Researcher: The target is a carboxymuconolactone decarboxylase family protein from Nonomuraea africana.

Target sequence: MFGGRPPVEQIALLVAQENGCTYCVSAHTLRGSRMGLTAEELLRTRAAQDDDVHVGAVLALTQAIVRTAGRVDSAALATARAAGVTDEEVAEIVAHIALNTLSNYFSHVAEPDLDFPEVSA

Starting nanobody, numbered sequentially: QVQLVESGGGPVEAGGSLRLSCAASGRTSKLYEMAWFRQAPGKEREFLSVLSWFFGLTSIADSVKGRFTMSRDPAKITVYLQMNGLKPEDTAVYYCAADPVGFGLLLGGYYDGLDWGQGTQVTVSS

Here is the predicted structure of the unmutated complex.
């Protein structure tokens, strides 16, 4: 179950970017491309941006949460809510940050070899 | 990307057994997750089981618990699905899947963006 409609792969790519995991950014860039995201959309995602107002708000909140370790100010939350981000989506964003941070940290420690194109974080 | 080759499908009589194999190529398949799904005609793809190589943990869907078992051969980067007590409703194309970067299947229940094999047909006759 996906818990609403957050752009799960875009969140994964952004979290990998914020955590500096080149392996993870590379893998999620390839996965996002296969799911139909263009190279420009992938670059915007890594900058926490999207032309869809709702998706852009999800990504902006994701970035704010990662950078503050969850201590986002009330203005950031209000901005996200004004763009239609629901309480369920906020909870899903936090869950995806945690899940992807686990895989980012694991990848940092395991140092897996790339067998797909590198995209430096 | 992980390349996945399923084998071991075929016709089988009801009550019988089959063992499916999925061989992974590529160097990193055994660090993260591999899984089995199936898709019956006209139905959506159904999750069956997942294995995390690093954590050594498995999960199996309630619908097949007690009949299906997932296992692995670490030396070959191969996972298996042992299917016992087969029924006509188990007729489907069985797919192997891999997540080369995350633990979303076991820990999060998400399966978008996986690498997929081509599938192997299992046909259970009455």
């Amino acid at each position: 179950m996906f818990g609403g409609r957050p752009p799960v792969e875009q969140i994964a790519l952004l979290v990998a970017q914020e955590n500096g995991c080149t392996y993870c950014v590379s893998a999620h860039t390839l996965r996002g491309s296969r799911m139909g995201l263009t190279a420009e959309e992938l670059l915007r995602t890594r900058a926490a941006q999207d032309d869809d107002v709702h998706v852009g708000a999800v990504l902006a909140l994701t970035q704010a949460i990662v950078r503050t370790a969850g201590r986002v100010d009330s203005a950031a939350l209000a901005t996200a809510r004004a763009a239609g981000v629901t309480d369920e989506e906020v909870a899903e964003i936090v869950a995806h940050i945690a899940l992807n941070t686990l895989s980012n940290y694991f990848s940092h420690v395991a140092e897996p070899d790339l067998d797909f194109p590198e995209v430096s974080a | 990307q992980v390349q996945l080759v399923e084998s071991g499908g075929g016709p089988v009589e009801a009550g019988g057994s089959l063992r499916l194999s999925c061989a992974a190529s590529g160097r990193t398949s055994k660090l993260y997750e591999m899984a089995w799904f199936r898709q019956a005609p006209g139905k959506e793809r159904e999750f069956l089981s997942v294995l995390s190589w690093f954590f050594g943990l498995t999960s199996i869907a309630d619908s097949v618990k007690g009949r299906f078992t997932m296992s692995r051969d670490p030396a070959k980067i191969t996972v298996y699905l042992q299917m016992n007590g087969l029924k006509p409703e188990d007729t489907a194309v069985y797919y192997c899947a891999a997540d080369p970067v995350g633990f979303g299947l076991l820990l999060g229940g998400y399966y978008d963006g996986l690498d997929w094999g081509q599938g192997t047909q299992v046909t259970v006759s009455s």

Modeller: All structures and binding effects here are predictions, not measurements, and may be mistaken.

Researcher: What does F103Q+Y110F do in the binder's CDR3?

Modeller: Predicted affinity falls sharply. In the starting design, Phe103 rests against target Leu102, Ser103 and Phe106, while Tyr110 meets target Met1 and His96 and hydrogen-bonds to Glu92. The variant has no reliable pose. Losing either a hydrophobic ring or a hydroxyl could be responsible.

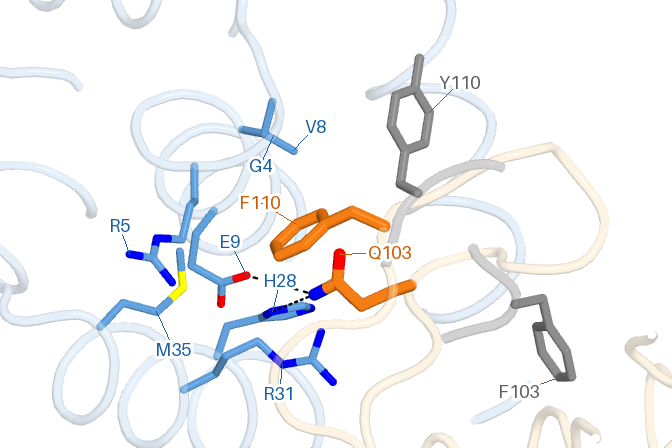
F103Q+Y110F near target Arg5, Val8, His28 and Arg31, with old side chains gray, new ones orange and target residues blue. Here and below, any dashes link polar atoms that lie close in one sampled model; the text follows the consensus of the predictions, so the two can differ.

Researcher: And G104N, in the same loop?

Modeller: It ranks far lower than the parent, our best design so far. Gly104 only grazes target Leu99, and the asparagine variant cannot be placed with confidence. So slight a contact doesn't explain the drop.

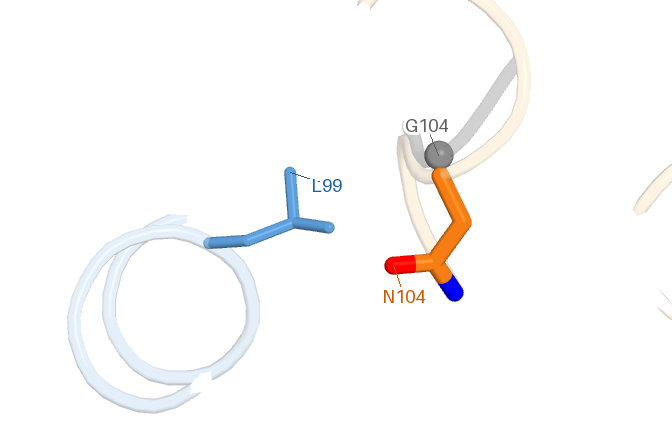
G104N beside target Leu99.

Researcher: What about R27S+F103L, spanning CDR1 and CDR3?

Modeller: The pair is expected to hurt badly, and no dependable pose emerges. Serine cannot keep Arg27's salt bridge to target Asp113. Leucine remains hydrophobic but lacks the flat ring that lies against target Leu102 and Phe106. Either change might account for the result.

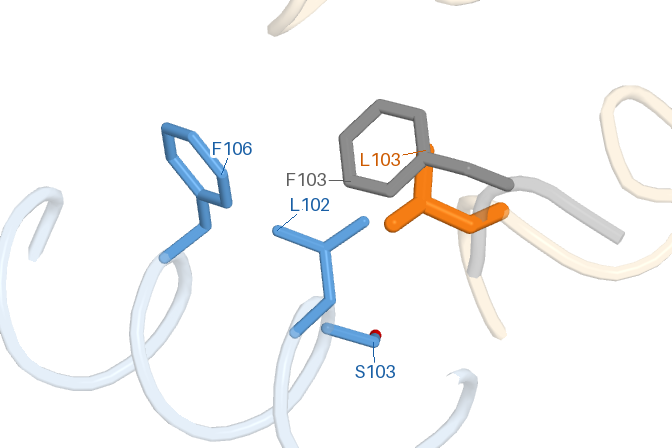
F103L with target Leu102, Ser103 and Phe106.

Researcher: How does G102P fare in CDR3?

Modeller: Computed binding goes down. Gly102 just brushes target Ser103, and with proline the pose is uncertain. Proline restricts the backbone and removes its amide hydrogen, which may not suit this part of the loop.

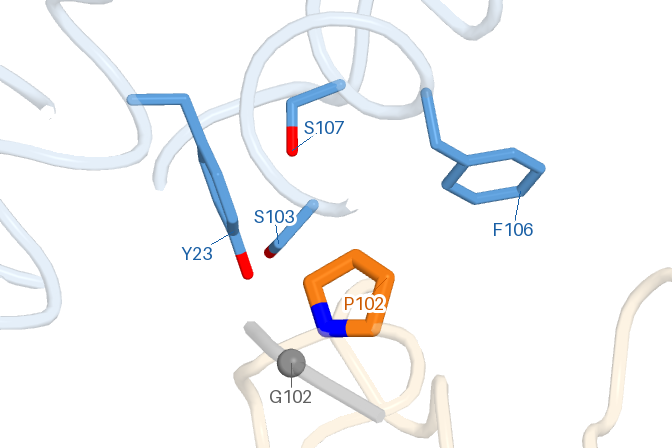
G102P near target Tyr23, Ser103, Phe106 and Ser107.

Researcher: What happens with T28I+L31P in CDR1?

Modeller: It is predicted to strengthen binding, and becomes the parent. Thr28 only skims the target, whereas Ile28 packs against target Asp113 and makes a backbone hydrogen bond to target Asp115. Pro31 gives up Leu31's contacts with target Phe106 and Pro112.

Binder Arg27 loses its salt bridge, but binder Ser29 gains a hydrogen bond to the backbone of target Asp113, and the backbone of binder Val101 gains one to target Ser103. CDR1 seems to settle differently, though neither substitution can be credited alone.

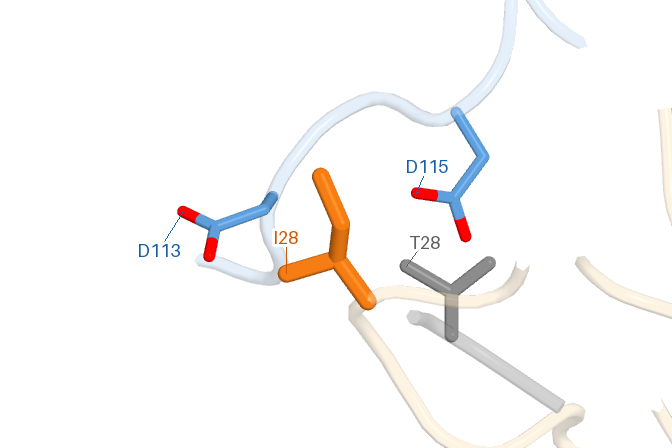
T28I beside target Asp113 and Asp115, with the two designs superimposed.

Researcher: Staying in CDR1, what does Y32W give?

Modeller: A steep fall in predicted affinity. Tyr32 sits against target Tyr23 and Phe106 and hydrogen-bonds to Ser107. Tryptophan yields no credible pose, perhaps because its larger ring cannot reproduce that fit and polar contact.

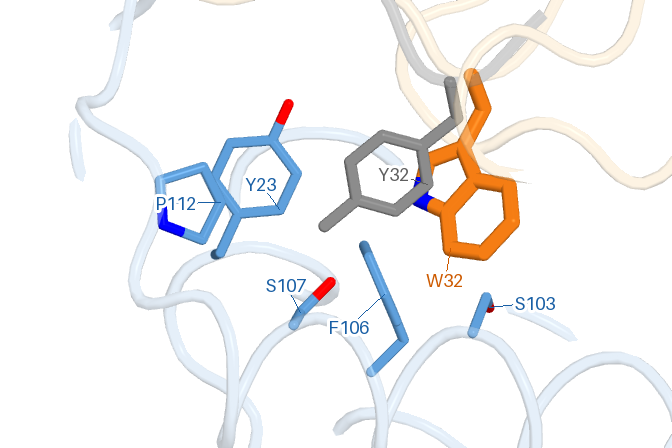
Y32W among target Tyr23, Phe106, Ser107 and Pro112.

Researcher: And Y32F?

Modeller: This also ranks far lower, with no trustworthy pose. Phenylalanine keeps the ring and removes only the hydroxyl. Since neither aromatic replacement serves, I infer that the hydrogen bond to target Ser107 matters alongside the packing.

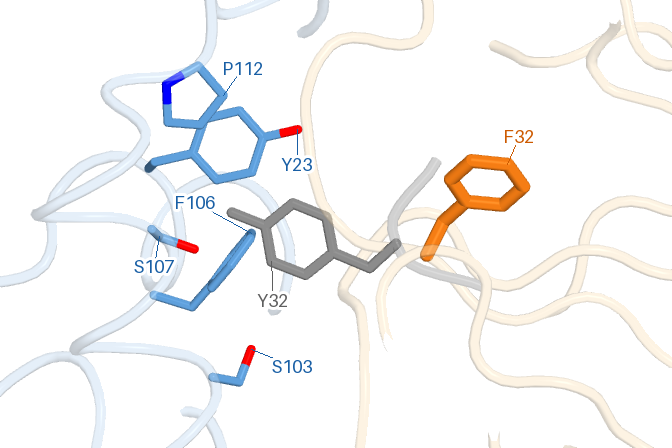
Y32F among target Tyr23, Phe106, Ser107 and Pro112.

Researcher: What does G104N do on the current parent?

Modeller: Here computed binding goes up, and the substitution is kept. Asn104 lies against target Leu99, which glycine hardly reaches, so it may fill a little open space. The same change ranked far lower before T28I+L31P. Its effect apparently depends on the rest of the binder, although the contacts don't show why.

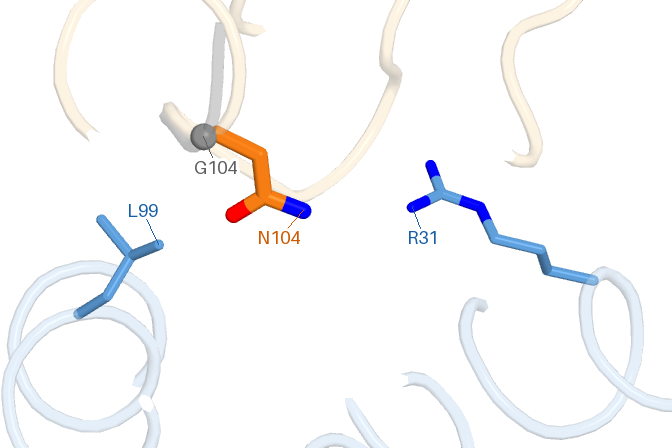
G104N near target Arg31 and Leu99.

Researcher: How about D99Q+Y110L in CDR3?

Modeller: Together they are predicted to weaken binding greatly. Asp99 forms a salt bridge with target Arg31, which neutral Gln99 scarcely contacts. Leu110 keeps Tyr110's packing on target Val8 but loses His96. Binder Val101 also loses its hydrogen bond to target Ser103, and binder Asn104 its packing on Leu99. This trial cannot divide the cost between the substitutions.

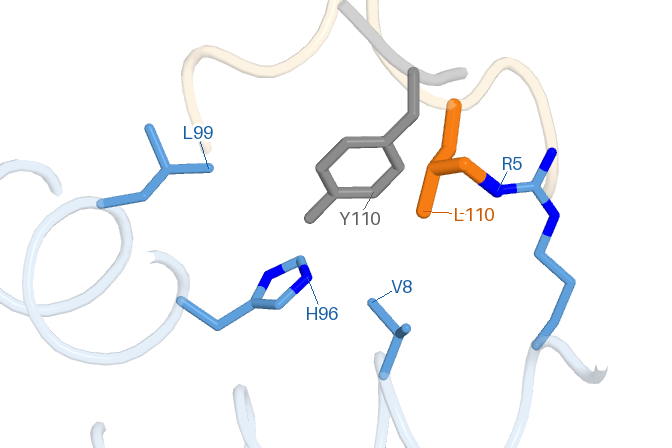
Y110L near target Arg5, Val8, His96 and Leu99.

Researcher: What does F103T do by itself?

Modeller: Predicted affinity falls a long way, and the pose is unresolved. Small, polar threonine probably cannot cover target Leu102, Ser103 and Phe106 as the ring does. This isolates the position and suggests that losing Phe103 also contributed to the two earlier paired results.

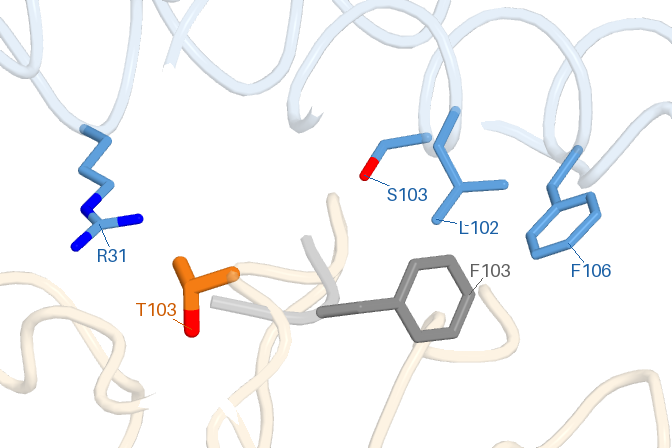
F103T near target Arg31, Leu102, Ser103 and Phe106.

Researcher: And G102A+D112E, both in CDR3?

Modeller: That variant ranks much lower. Ala102 grazes target Ser103 just as glycine does. Asp112 lightly touches target Arg5, Arg31 and Met35, and the longer Glu112 trades Arg5 for Gly4. Binder Gln1 loses a hydrogen bond to target Arg34, and binder Asn104 slips off Leu99. These modest shifts don't clearly explain so large a drop.

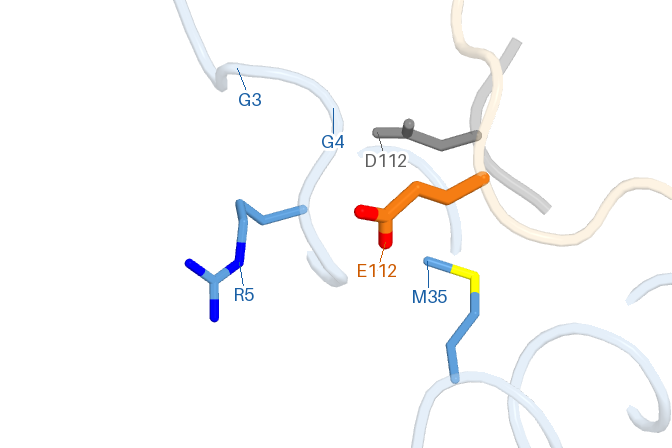
D112E near target Gly3, Gly4, Arg5 and Met35.

Researcher: What about V101K in that loop?

Modeller: It is expected to hurt severely. Val101 nestles among Tyr23, Cys24, Ala27 and His28 on a target helix, with its backbone bonded to target Ser103. Lysine gives no convincing pose. A long, charged side chain is probably a poor match for this close-fitting site.

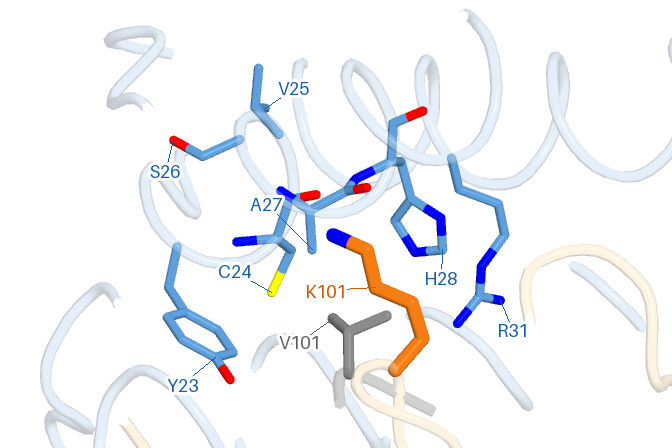
V101K near target Tyr23, Cys24, Ala27, His28 and Arg31, with the two designs superimposed.

Researcher: How does Y110L fare alone?

Modeller: Computed binding goes down. Leucine again holds target Val8 but not His96, suggesting that tyrosine's reach is useful. Packing is also lost between binder Gln1 and target Arg34, and between binder Asn104 and target Leu99. The drop is smaller than for D99Q+Y110L, so D99Q probably added its own cost.

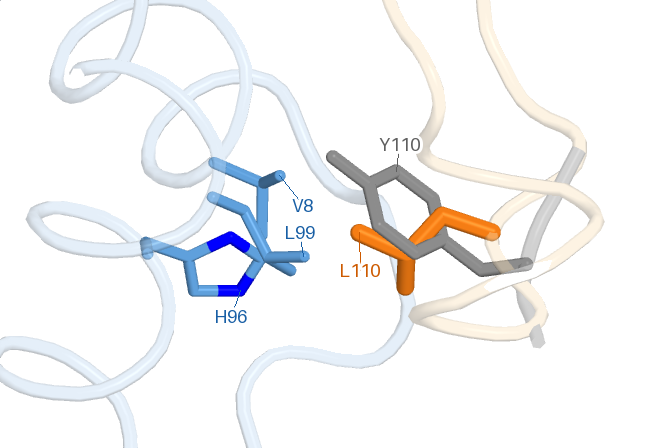
Y110L with target Val8, His96 and Leu99.

Researcher: What does D99W do?

Modeller: It ranks lower. Tryptophan replaces the salt bridge to target Arg31 with packing on target Ala27, Leu30 and Arg31. Binder Pro100, Gly102 and Tyr110 gain contacts, while binder Gln1 leaves target Arg34 and binder Ile28 loses its bond to target Asp115. The extra packing apparently fails to repay the lost polar interactions.

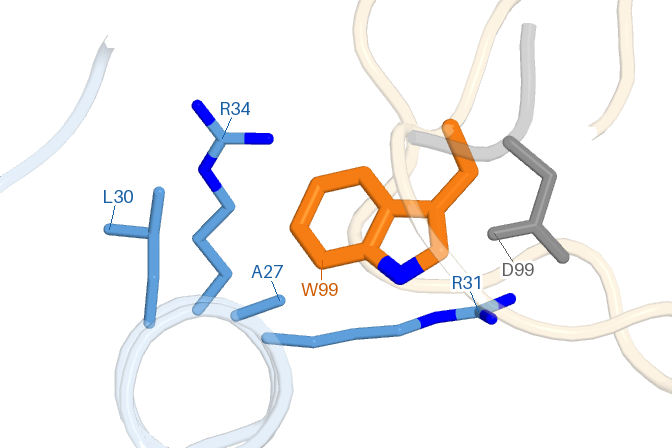
D99W near target Ala27, Leu30, Arg31 and Arg34.

Researcher: And D99E?

Modeller: It is predicted to weaken binding, even though glutamate keeps the salt bridge to target Arg31. Binder Ile28 gains packing on target Asp115, but binder Asn104 loses Leu99. The extra methylene may nudge CDR3, which would mean that length matters here as well as charge.

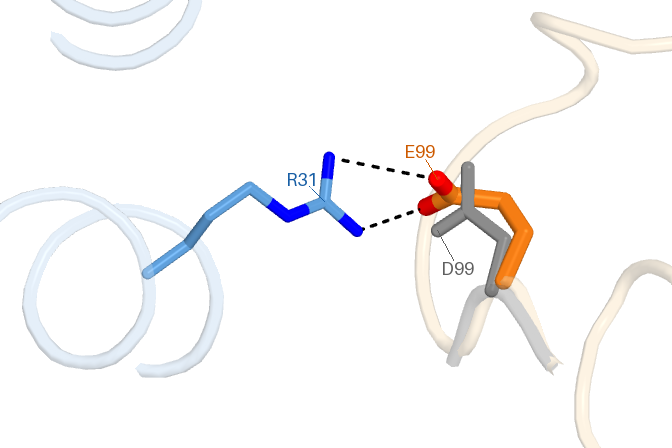
D99E beside target Arg31.

Researcher: What comes of G102T?

Modeller: Predicted affinity rises, making this the new parent. Glycine only brushes target Ser103, while threonine lightly touches target His28, Arg31, Asn100 and Ser103. Binder Gln1 loses its hydrogen bond to target Arg34, and binder Phe103 its packing on Ser103. Threonine may fill a gap while keeping the backbone amide hydrogen that proline lacks, but such faint contacts leave the reason uncertain.

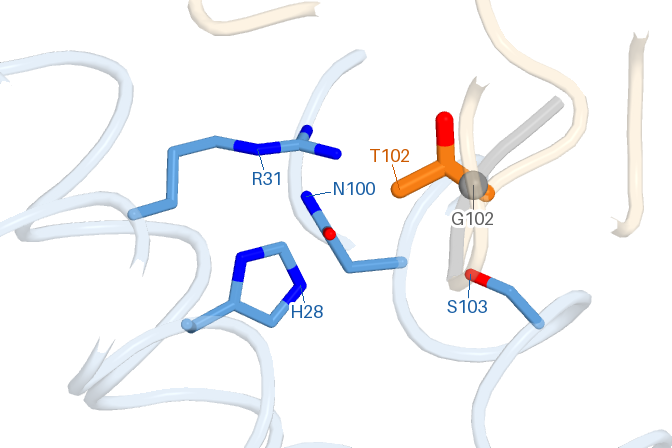
G102T among target His28, Arg31, Asn100 and Ser103.

Researcher: How does S29R+D99I do, across CDR1 and CDR3?

Modeller: Computed binding drops heavily, with no reliable pose. In the parent, Ser29 hydrogen-bonds to the backbone of target Asp113, and Asp99 pairs with target Arg31. Arginine may be too long for the first role, and isoleucine has no charge for the second. Their effects cannot be separated.

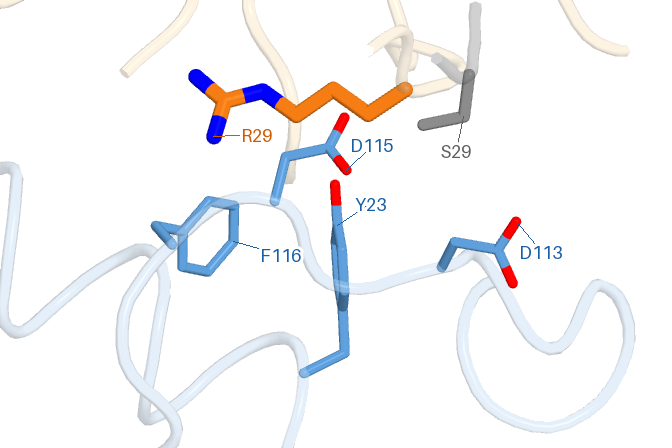
S29R near target Tyr23, Asp113, Asp115 and Phe116.

Researcher: And Y110K?

Modeller: It is expected to hurt. Tyr110 rests on target Val8 in this parent, whereas lysine finds no lasting contact. Binder Gln1 regains its bond to target Arg34, but binder Asp112 loses its packing and salt bridge with target Arg5. An added positive charge may be unwelcome near that arginine.

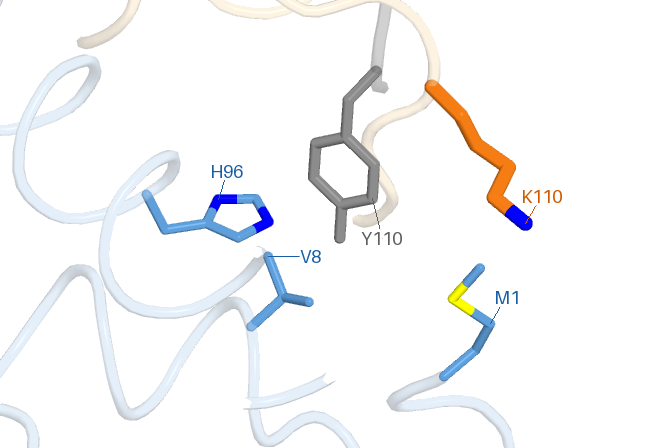
Y110K near target Met1, Val8 and His96.

Researcher: Which design is best overall?

Modeller: The one carrying T28I+L31P+G102T+G104N. It ranks far higher than the start, and its predicted interface is moderately confident.

Its sequence is: QVQLVESGGGPVEAGGSLRLSCAASGRISKPYEMAWFRQAPGKEREFLSVLSWFFGLTSIADSVKGRFTMSRDPAKITVYLQMNGLKPEDTAVYYCAADPVTFNLLLGGYYDGLDWGQGTQVTVSS

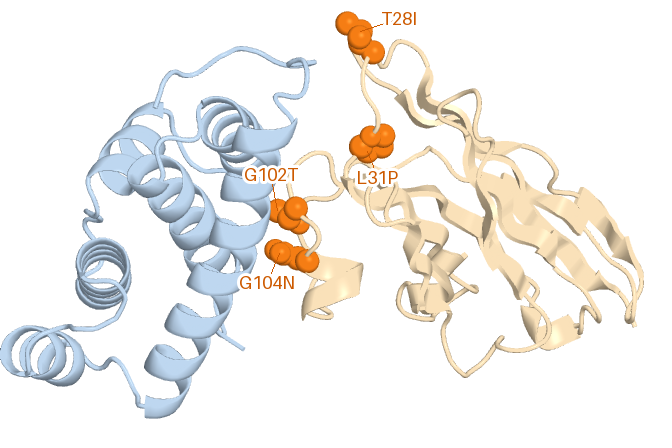
The whole final complex, with the target pale blue, the binder pale orange and side chains that differ from the start as orange spheres.

Researcher: What does this target want from a binder?

Modeller: The predictions favor closely fitted hydrophobic side chains against its helices. Compact binder Val101 suits target Tyr23, Cys24, Ala27 and His28. Aromatic binder Phe103 covers target Leu102 and Phe106, with support from binder Leu107 and Phe54. Binder Tyr32 offers a ring to target Tyr23 and Phe106 and a hydroxyl to Ser107, while binder Tyr110 reaches Val8.

Around that core, they favor matched charges. Binder Asp99, Asp112 and Asp115 pair with target Arg31, Arg5 and Arg34, respectively. At the target's acidic loop, binder Arg27 now pairs with Asp115, and binder Ser29 bonds to the backbone of Asp113. Ile28 with Pro31 is preferred as a pair in CDR1 and, on that background, so are the modest polar side chains of Asn104 and Thr102 in CDR3.

In the binder, the predictions argue against lysine at 101 or 110, leucine at 110, proline at 102 and giving up the ring at 103. They also discourage replacing Tyr32 or Asp99, even with close chemical relatives.